# Nanobody variants against an archaeal MoaD/ThiS family protein

The target, a MoaD/ThiS family protein from Archaea: MEIRFSGRDHEETVEFEGNITVREALLKAKIQPSTVIVSLDENIIPHSAIIKSNLELKVTTVSSGG

The starting nanobody, numbered sequentially rather than by an antibody scheme: DVQLVESGGGLVQPGGSLRLSCAASGFTSSLRAMGWFRQAPGKEREFIGGILLRASIEYYAVSVKGRFTISRDNSKNTLYLQMNSLRPEDTAVYYCAATSERTDVLNDNYDYWGQGTLVTVSS

A model of the two together, with the target as the first chain:
């Protein structure tokens, strides 16, 4: 199974078996979790969310002031 | 319009288990997320866990992770909360909530709410 992360600053795909958290998937993609928020179909989801299927997730870089 | 009806609350001993149900009816095709919240007397309403209805994604509050499991029965339009290893601090009114909005799924500004079911954990 795979997760595709896409966004302004990121374009990564990770493969996994079984269940994986958003945090674990971000780390596999070499994306620092503290620097991003993750959404599916415009719903922001927590990094602790459990993924059980192929998905494309939007990654938005969190920035202070710019 | 969407109606949510919780059931399955009751009195249970510490360490026990209970399964709550939330039956959804009405115009449910527009729903994006459903979740469970709870409120103990004198406390603020607390998010427990939820699910995105269009994907295989579920999420839980730290206080219940590993003890509570959310599932759903597609044929009955019903969301379940399986509560295991119950503790006295789990005593609360439990609410089912649903939303069709594009929001942060942990926020309690959901569009639709059930009336709640009381869970009491006491010896």
């Amino acid at each position: 199974m795979e997760i595709r992360f896409s966004g302004r600053d990121h374009e990564e795909t990770v493969e996994f078996e079984g269940n994986i958290t958003v945090r674990e998937a971000l780390l596999k993609a070499k994306i620092q979790p503290s620097t991003v928020i993750v959404s599916l179909d415009e719903n922001i989801i927590p990094h602790s969310a459990i993924i059980k299927s192929n998905l494309e997730l939007k990654v938005t870089t969190v920035s202070s002031g710019g | 319009d969407v109606q949510l009806v919780e059931s399955g609350g009751g009195l249970v001993q510490p360490g026990g288990s209970l399964r709550l149900s939330c039956a959804a009816s009405g115009f449910t095709s527009s729903l994006r997320a459903m979740g469970w919240f709870r409120q103990a007397p004198g406390k603020e309403r607390e998010f427990i866990g939820g699910i995105l209805l269009r994907a295989s994604i579920e999420y839980y509050a730290v206080s219940v992770k590993g003890r509570f499991t959310i599932s759903r029965d597609n044929s009955k339009n019903t969301l379940y909360l399986q509560m295991n290893s119950l503790r006295p601090e789990d005593t609360a009114v439990y609410y089912c909530a649903a939303t069709s909005e594009r929001t942060d799924v942990l926020n309690d500004n959901y569009d639709y709410w059930g009336q709640g079911t009381l869970v009491t954990v006491s010896s």

All structures and binding outcomes here are computed predictions, with no measured affinities behind them.

## CDR2 and CDR3 along target residues 43 to 49

Q: The first candidate changes binder Tyr59 to Pro. In the starting design, this CDR2 tyrosine rests against the target's Pro46 and Ala49. What happens to predicted binding?

A: The candidate is expected to be a much weaker binder, and no reliable bound arrangement emerges. Proline removes the aromatic ring and restricts the backbone, so it may both lose the packing and distort this part of CDR2. Tyr59 stays.

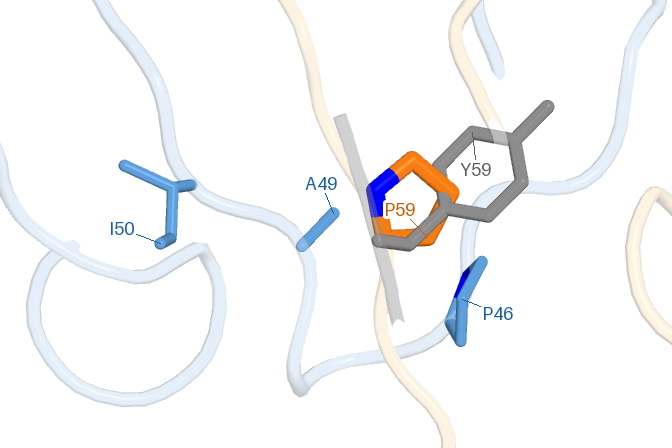
Binder Tyr59 to Pro, with the old side chain in gray, the new one in orange, and target Pro46, Ala49 and Ile50 in blue. The close-ups each come from a single predicted structure, whose polar contacts are dashed; only those that persist from model to model count as bonds in the text.

Q: Binder Asp104, in CDR3, lies against target Ile44. How does Asp104 to Glu compare with the starting design?

A: Weaker binding is expected, and the complex cannot be modelled with confidence. The charge is unchanged, so the likelier cause is the extra methylene group, which may fit less comfortably beside Ile44. Asp104 is kept.

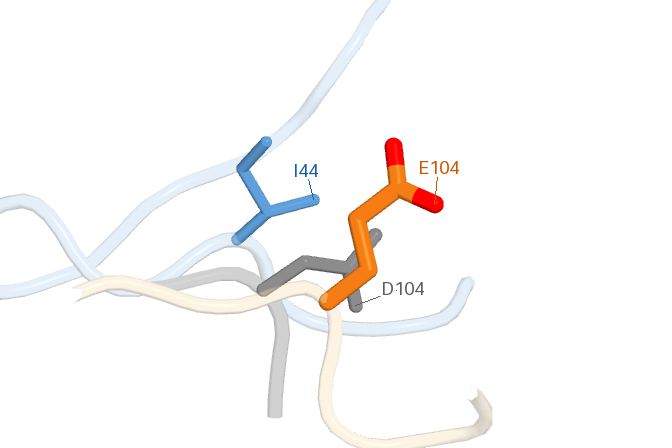
Binder Asp104 to Glu beside target Ile44.

Q: The backbone of binder Thr103, also in CDR3, hydrogen-bonds to target Asn43 and to the backbone of target Ile44. What follows from Thr103 to His?

A: This is expected to be a weaker binder than the start, and it is set aside. Its placement on the target is uncertain. A small, beta-branched threonine may support the extended backbone shape that these bonds need better than a histidine does.

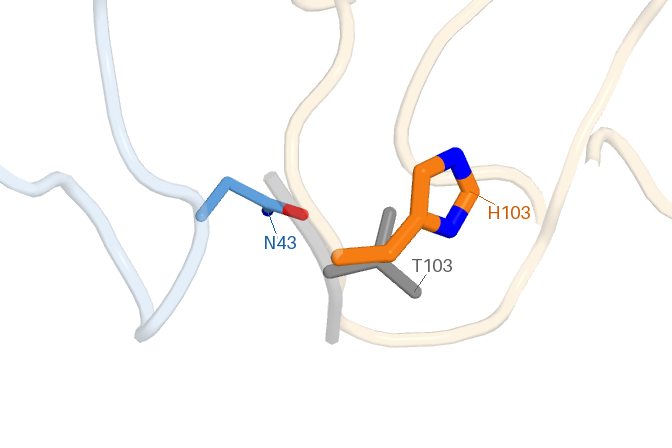
Binder Thr103 to His near target Asn43.

Q: Further along CDR3, binder Leu106 touches target Pro46. What does Leu106 to Val do?

A: It gives what is expected to be a stronger binder, which becomes the best design so far. Valine still meets Pro46, while binder Ser56 stops packing against target Lys52. A shorter, less flexible side chain may cover the proline ring at a lower cost in motion, though no new contact accounts for the gain.

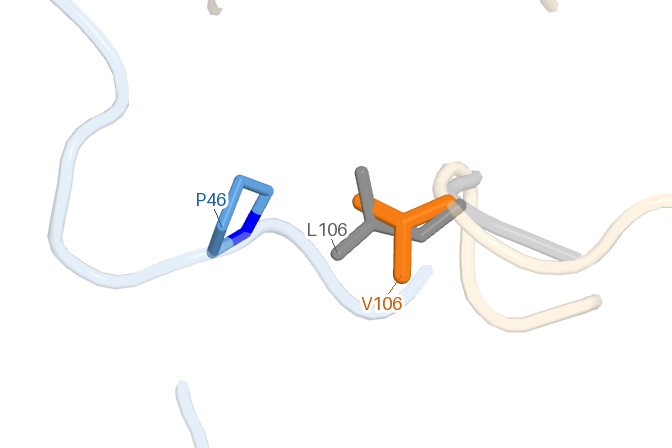
Binder Leu106 to Val next to target Pro46.

## CDR1 and CDR3 at the target loop from Asp41 to Ile45

Q: With Val106 in place, a candidate combines binder Arg32 to Leu and Thr103 to Leu. Arg32, in CDR1, forms a salt bridge with target Asp41 and hydrogen-bonds to that residue's backbone and to target Asn43. Thr103 bonds through its backbone to target Asn43 and Ile44. How does the pair fare?

A: Binding is expected to be far weaker, with no dependable model of the complex, and neither replacement is kept. Leucine cannot supply arginine's charge or side-chain hydrogen bonds, which plausibly matters at this polar loop. The loss cannot be divided between the two changes, however.

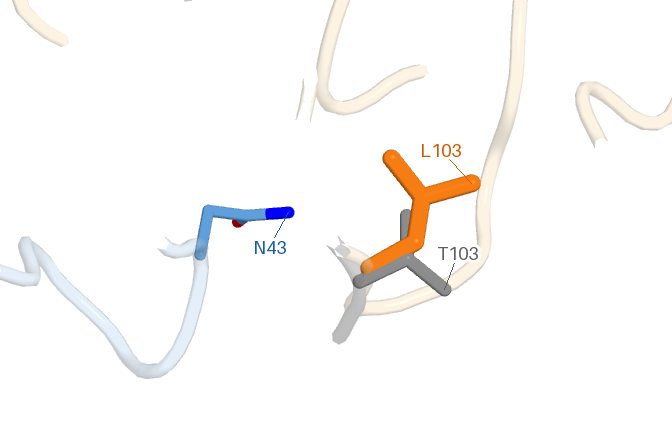
Binder Thr103 to Leu near target Asn43.

Q: Binder Arg102, in CDR3, lies along target Glu42 and forms a salt bridge with it. What is the effect of Arg102 to Asn?

A: The result is expected to be a weaker binder than the best design so far, so it is dropped. Its contacts cannot be assigned reliably. The short, neutral amide probably gives up the charge pairing without bringing anything in return.

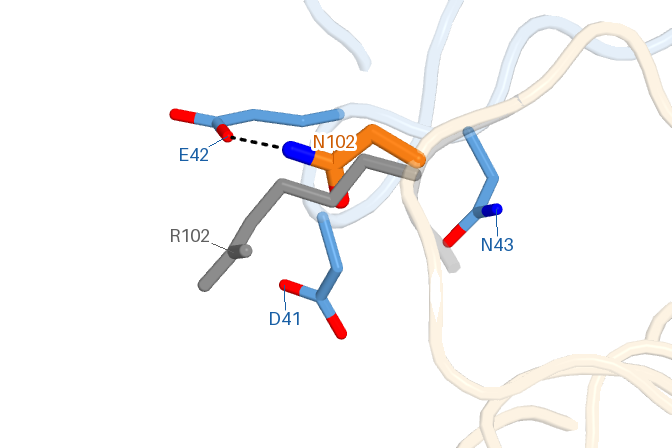
Binder Arg102 to Asn with target Asp41, Glu42 and Asn43.

Q: In CDR3, binder Val105 shares a backbone hydrogen bond with target Ile44 and nestles against both Ile44 and Ile45. How does Val105 to Leu compare?

A: A much weaker binder is expected, and no convincing bound position is found. Both residues are hydrophobic, so shape is the likely issue. Leucine reaches further and branches later, and it may crowd the isoleucines enough to part the paired backbones. Val105 remains.

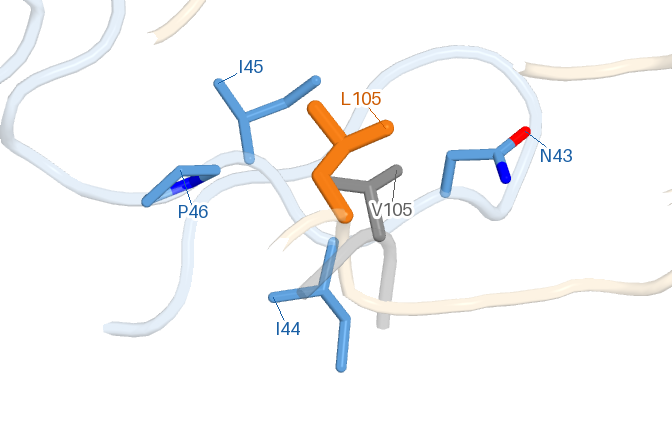
Binder Val105 to Leu among target Asn43, Ile44, Ile45 and Pro46.

Q: Another candidate changes binder Arg102 to Gln, again replacing the residue that packs and pairs its charge with target Glu42. What is the outcome?

A: This too is expected to be a weaker binder, and it is not carried forward. Glutamine still lies against Glu42, but the salt bridge is gone, and binder Arg32 loses its hydrogen bond to target Asn43. It appears that two polar contacts are lost with nothing to replace them.

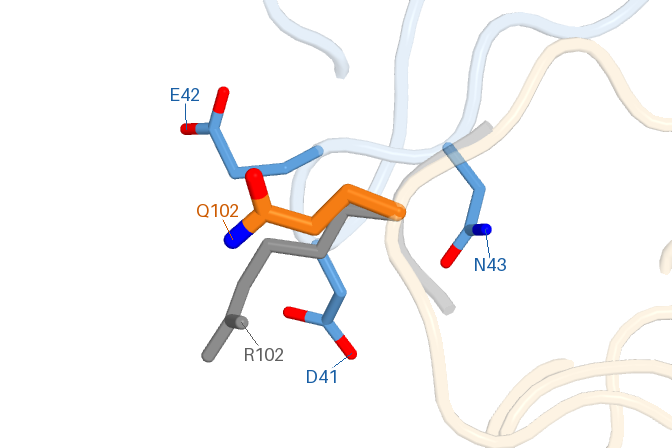
Binder Arg102 to Gln beside target Asp41, Glu42 and Asn43.

Q: Binder Arg32 engages target Asp41 and Asn43, while binder Arg102 engages target Glu42. What if Arg32 to Tyr and Arg102 to His are made together?

A: The candidate is expected to bind far more weakly and is discarded. Its position on the target is unresolved. Exchanging both arginines for largely uncharged rings probably leaves the two acidic residues without partners, although neither replacement is tested alone.

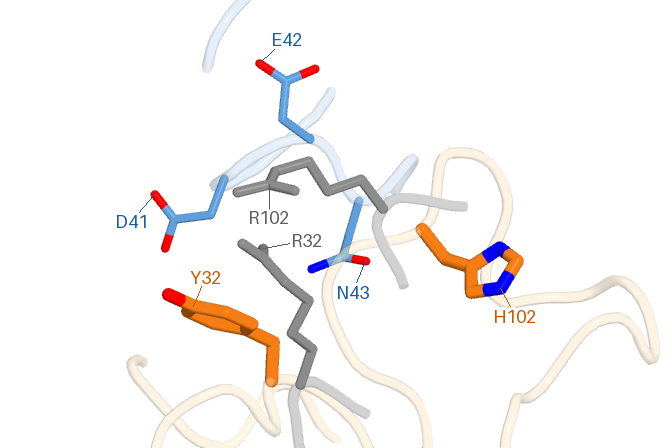
Binder Arg32 to Tyr and Arg102 to His around target Asp41, Glu42 and Asn43.

## CDR2 and the hydrophobic patch around target Ile45

Q: Binder Leu52, in CDR2, contacts target Leu40, Asn43 and Ile45, and binder Asp104 contacts target Ile44. What comes of Leu52 to Ile together with Asp104 to Glu?

A: The pair is expected to make a weaker binder, so both are left behind. Ile52 keeps only the Ile45 contact, while Glu104 still meets Ile44. Elsewhere, binder Arg32 loses its salt bridge to target Asp41, and binder Glu58 no longer packs against target Ile50. Reduced packing may contribute, but Asp104 to Glu is unfavorable alone, so the isoleucine's share is unclear.

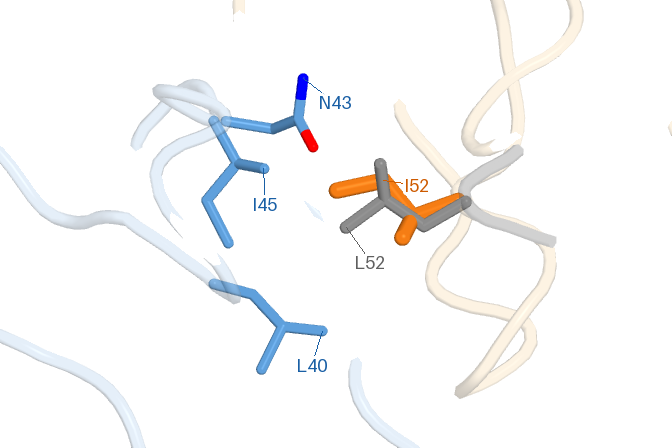
Binder Leu52 to Ile facing target Leu40, Asn43 and Ile45.

Q: Binder Ile57, in CDR2, sits against target Ile45 and against Leu55 on a target strand. How does Ile57 to Leu fare?

A: Predicted binding is about the same, and the best design so far keeps Ile57. The leucine touches target Ile45, Ala49 and Ile51, and the backbone of binder framework residue Tyr60 gains a hydrogen bond to target Ser48. One set of contacts seems to be traded for another of similar worth.

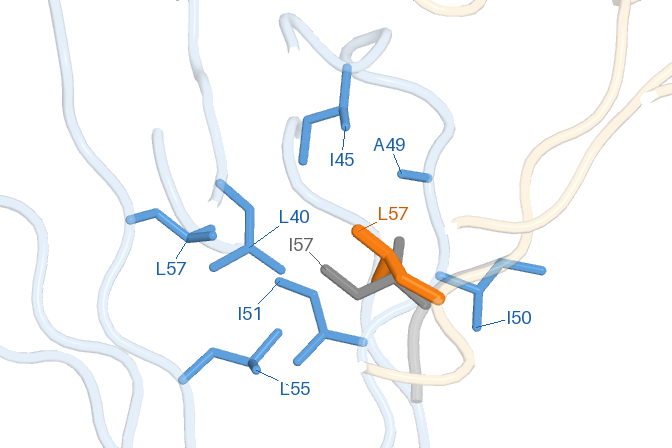
Binder Ile57 to Leu among target residues including Ile45, Ala49, Ile51 and Leu55.

Q: What happens with binder Leu52 to Pro, at the position that contacts target Leu40, Asn43 and Ile45?

A: This candidate is expected to be a much weaker binder, and it yields no trustworthy complex. Proline lacks both leucine's reach and a backbone amide hydrogen, so it may uncover the hydrophobic patch and disturb the fold of CDR2. Leu52 is retained.

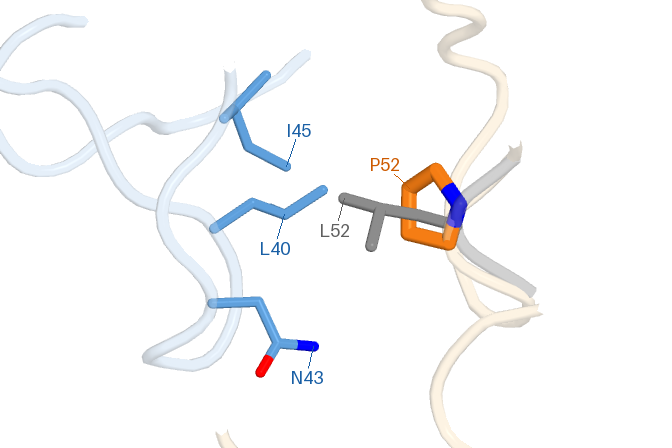
Binder Leu52 to Pro with target Leu40, Asn43 and Ile45.

## The CDR3 backbone beside target Glu42, and CDR2 packing

Q: Binder Arg102 still lies against target Glu42 and makes its salt bridge there. What does Arg102 to Gly do?

A: The glycine variant is expected to be a stronger binder and becomes the best design so far, carrying Val106 with it. Gly102 only grazes target Glu42 and Asn43, but its neighbors rearrange. Binder Thr103 gains a backbone-to-backbone hydrogen bond with Glu42. Binder Arg32 moves its salt bridge from target Asp41 to Glu42 and loses its hydrogen bond to Asn43. Glycine's flexibility and lack of a side chain probably let the backbones meet and make room for Arg32, a compensation that asparagine and glutamine apparently do not offer.

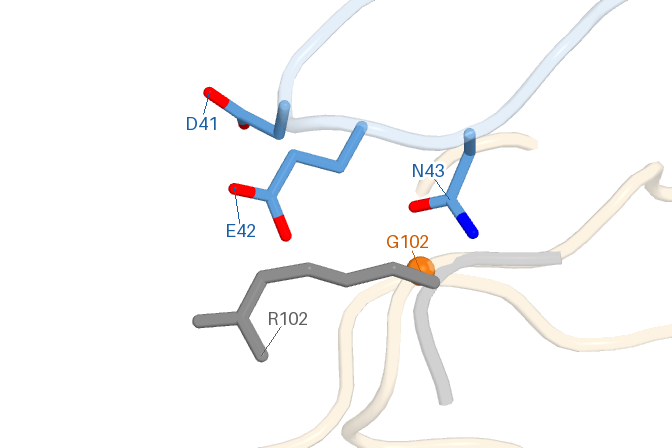
Binder Arg102 to Gly beside target Asp41, Glu42 and Asn43.

Q: The next candidate adds binder Ile57 to Val and Glu101 to Arg. Ile57 packs against target Ile45 and Leu55, and Glu101, in CDR3, bonds through its backbone to target Asn43. How does it compare?

A: Stronger binding is expected, and both replacements join the best design so far. Val57 makes only light contact with target Ile45, Ala49, Ile50, Ile51 and Leu55, while Arg101 keeps the backbone bond to Asn43. Turning a negative charge positive may suit the target's nearby Asp41 and Glu42. Still, the contacts do not explain the gain, and neither replacement can be credited alone.

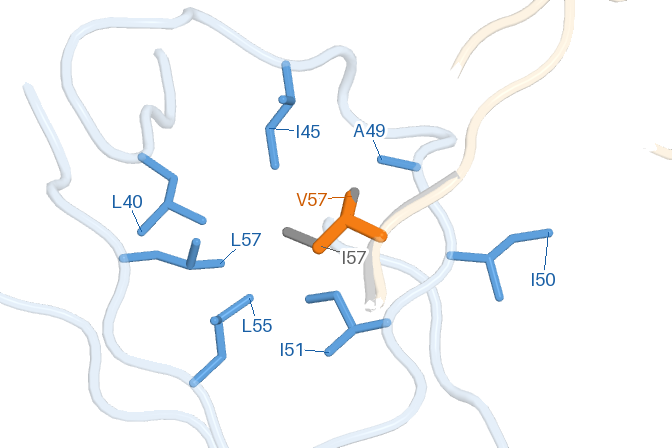
Binder Ile57 to Val among target residues including Ile45, Ala49, Ile50, Ile51 and Leu55.

Q: The backbone of binder Thr103 now bonds to target Glu42, Asn43 and Ile44. What is the effect of Thr103 to Tyr?

A: A far weaker binder is expected, so threonine stays. The same backbone bonds persist in the model, leaving the drop unexplained by contacts. As with histidine, a bulky ring may be harder to accommodate on this closely paired stretch.

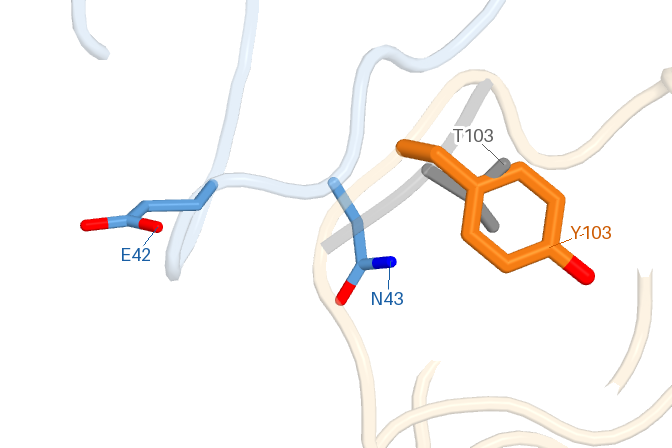
Binder Thr103 to Tyr near target Glu42 and Asn43.

Q: Binder Leu52 now rests on target Leu40 and Ile45, and binder Thr103 runs alongside target Glu42 to Ile44. What results from Leu52 to Pro combined with Thr103 to Arg?

A: The combination is expected to bind much more weakly, cannot be placed confidently, and is not kept. Proline at 52 causes a large predicted loss by itself in an earlier candidate and could suffice here, so little can be concluded about the arginine.

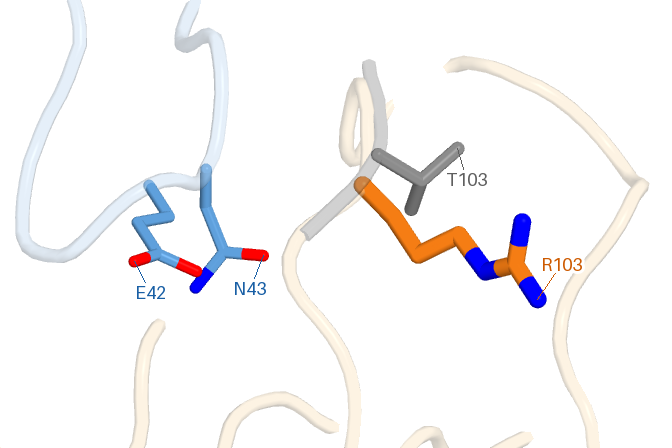
Binder Thr103 to Arg near target Glu42 and Asn43.

Q: Binder Gly102 just brushes target Asp41, Glu42 and Asn43, and binder Asp104 lies against target Ile44. How do Gly102 to Lys and Asp104 to Ser fare together?

A: This candidate is expected to be a weaker binder, and the best design so far stands. Lys102 packs against Glu42 and forms a salt bridge with it, while Ser104 still touches Ile44. Binder Arg32 regains its hydrogen bond to Asn43 but loses its bridge to Glu42. Binder Thr103 also loses its backbone bond to Glu42, and binder Val105 its packing against Ile44. Lysine seems to undo the arrangement that glycine allows, though serine may contribute too.

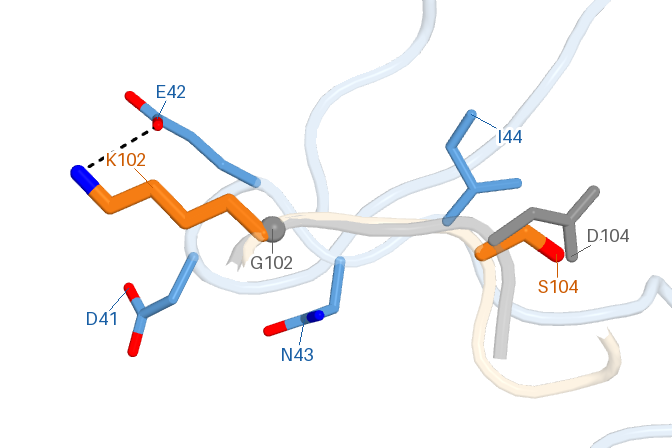
Binder Gly102 to Lys and Asp104 to Ser along target Asp41, Glu42, Asn43 and Ile44.

## The whole interface

The best design overall carries Ile57 to Val, Glu101 to Arg, Arg102 to Gly and Leu106 to Val. It is expected to be a much stronger binder than the start, and its interface is modelled with confidence.

Its sequence: DVQLVESGGGLVQPGGSLRLSCAASGFTSSLRAMGWFRQAPGKEREFIGGILLRASVEYYAVSVKGRFTISRDNSKNTLYLQMNSLRPEDTAVYYCAATSRGTDVVNDNYDYWGQGTLVTVSS

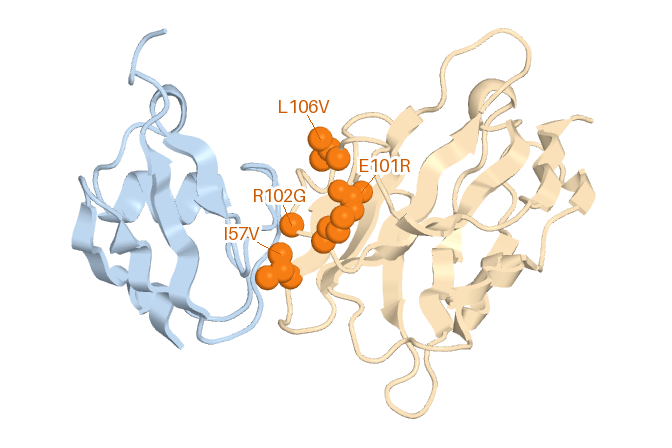
The final complex, with the target in pale blue, the binder in pale orange, and side chains that differ from the start as orange spheres.

The predictions favor a binder that pairs its backbone with two stretches of target loop. In CDR3, Thr103 and Val105 bond to the target backbone at Glu42 and Ile44. In CDR2, Ser56 and Glu58 bond to target Lys52 and Ile50, with Glu58 adding a salt bridge to Lys52, although neither binder position is varied here.

At the target's acidic Asp41 and Glu42, the favored arrangement has binder Arg32 supplying the charge and Gly102 leaving room for close approach. Arg101 and Val57 are favored as a pair. The nonpolar contacts call for particular shapes: binder Leu52 on target Leu40 and Ile45, binder Tyr59 on target Pro46 and Ala49, and compact valines at binder positions 105 and 106 over target Ile44 to Pro46.

The predictions argue against proline at binder positions 52 and 59, bulky rings in place of Thr103, and lengthening Asp104 or Val105. They also disfavor amide side chains at 102, and both candidates that remove Arg32 fare poorly, though each carries a second replacement.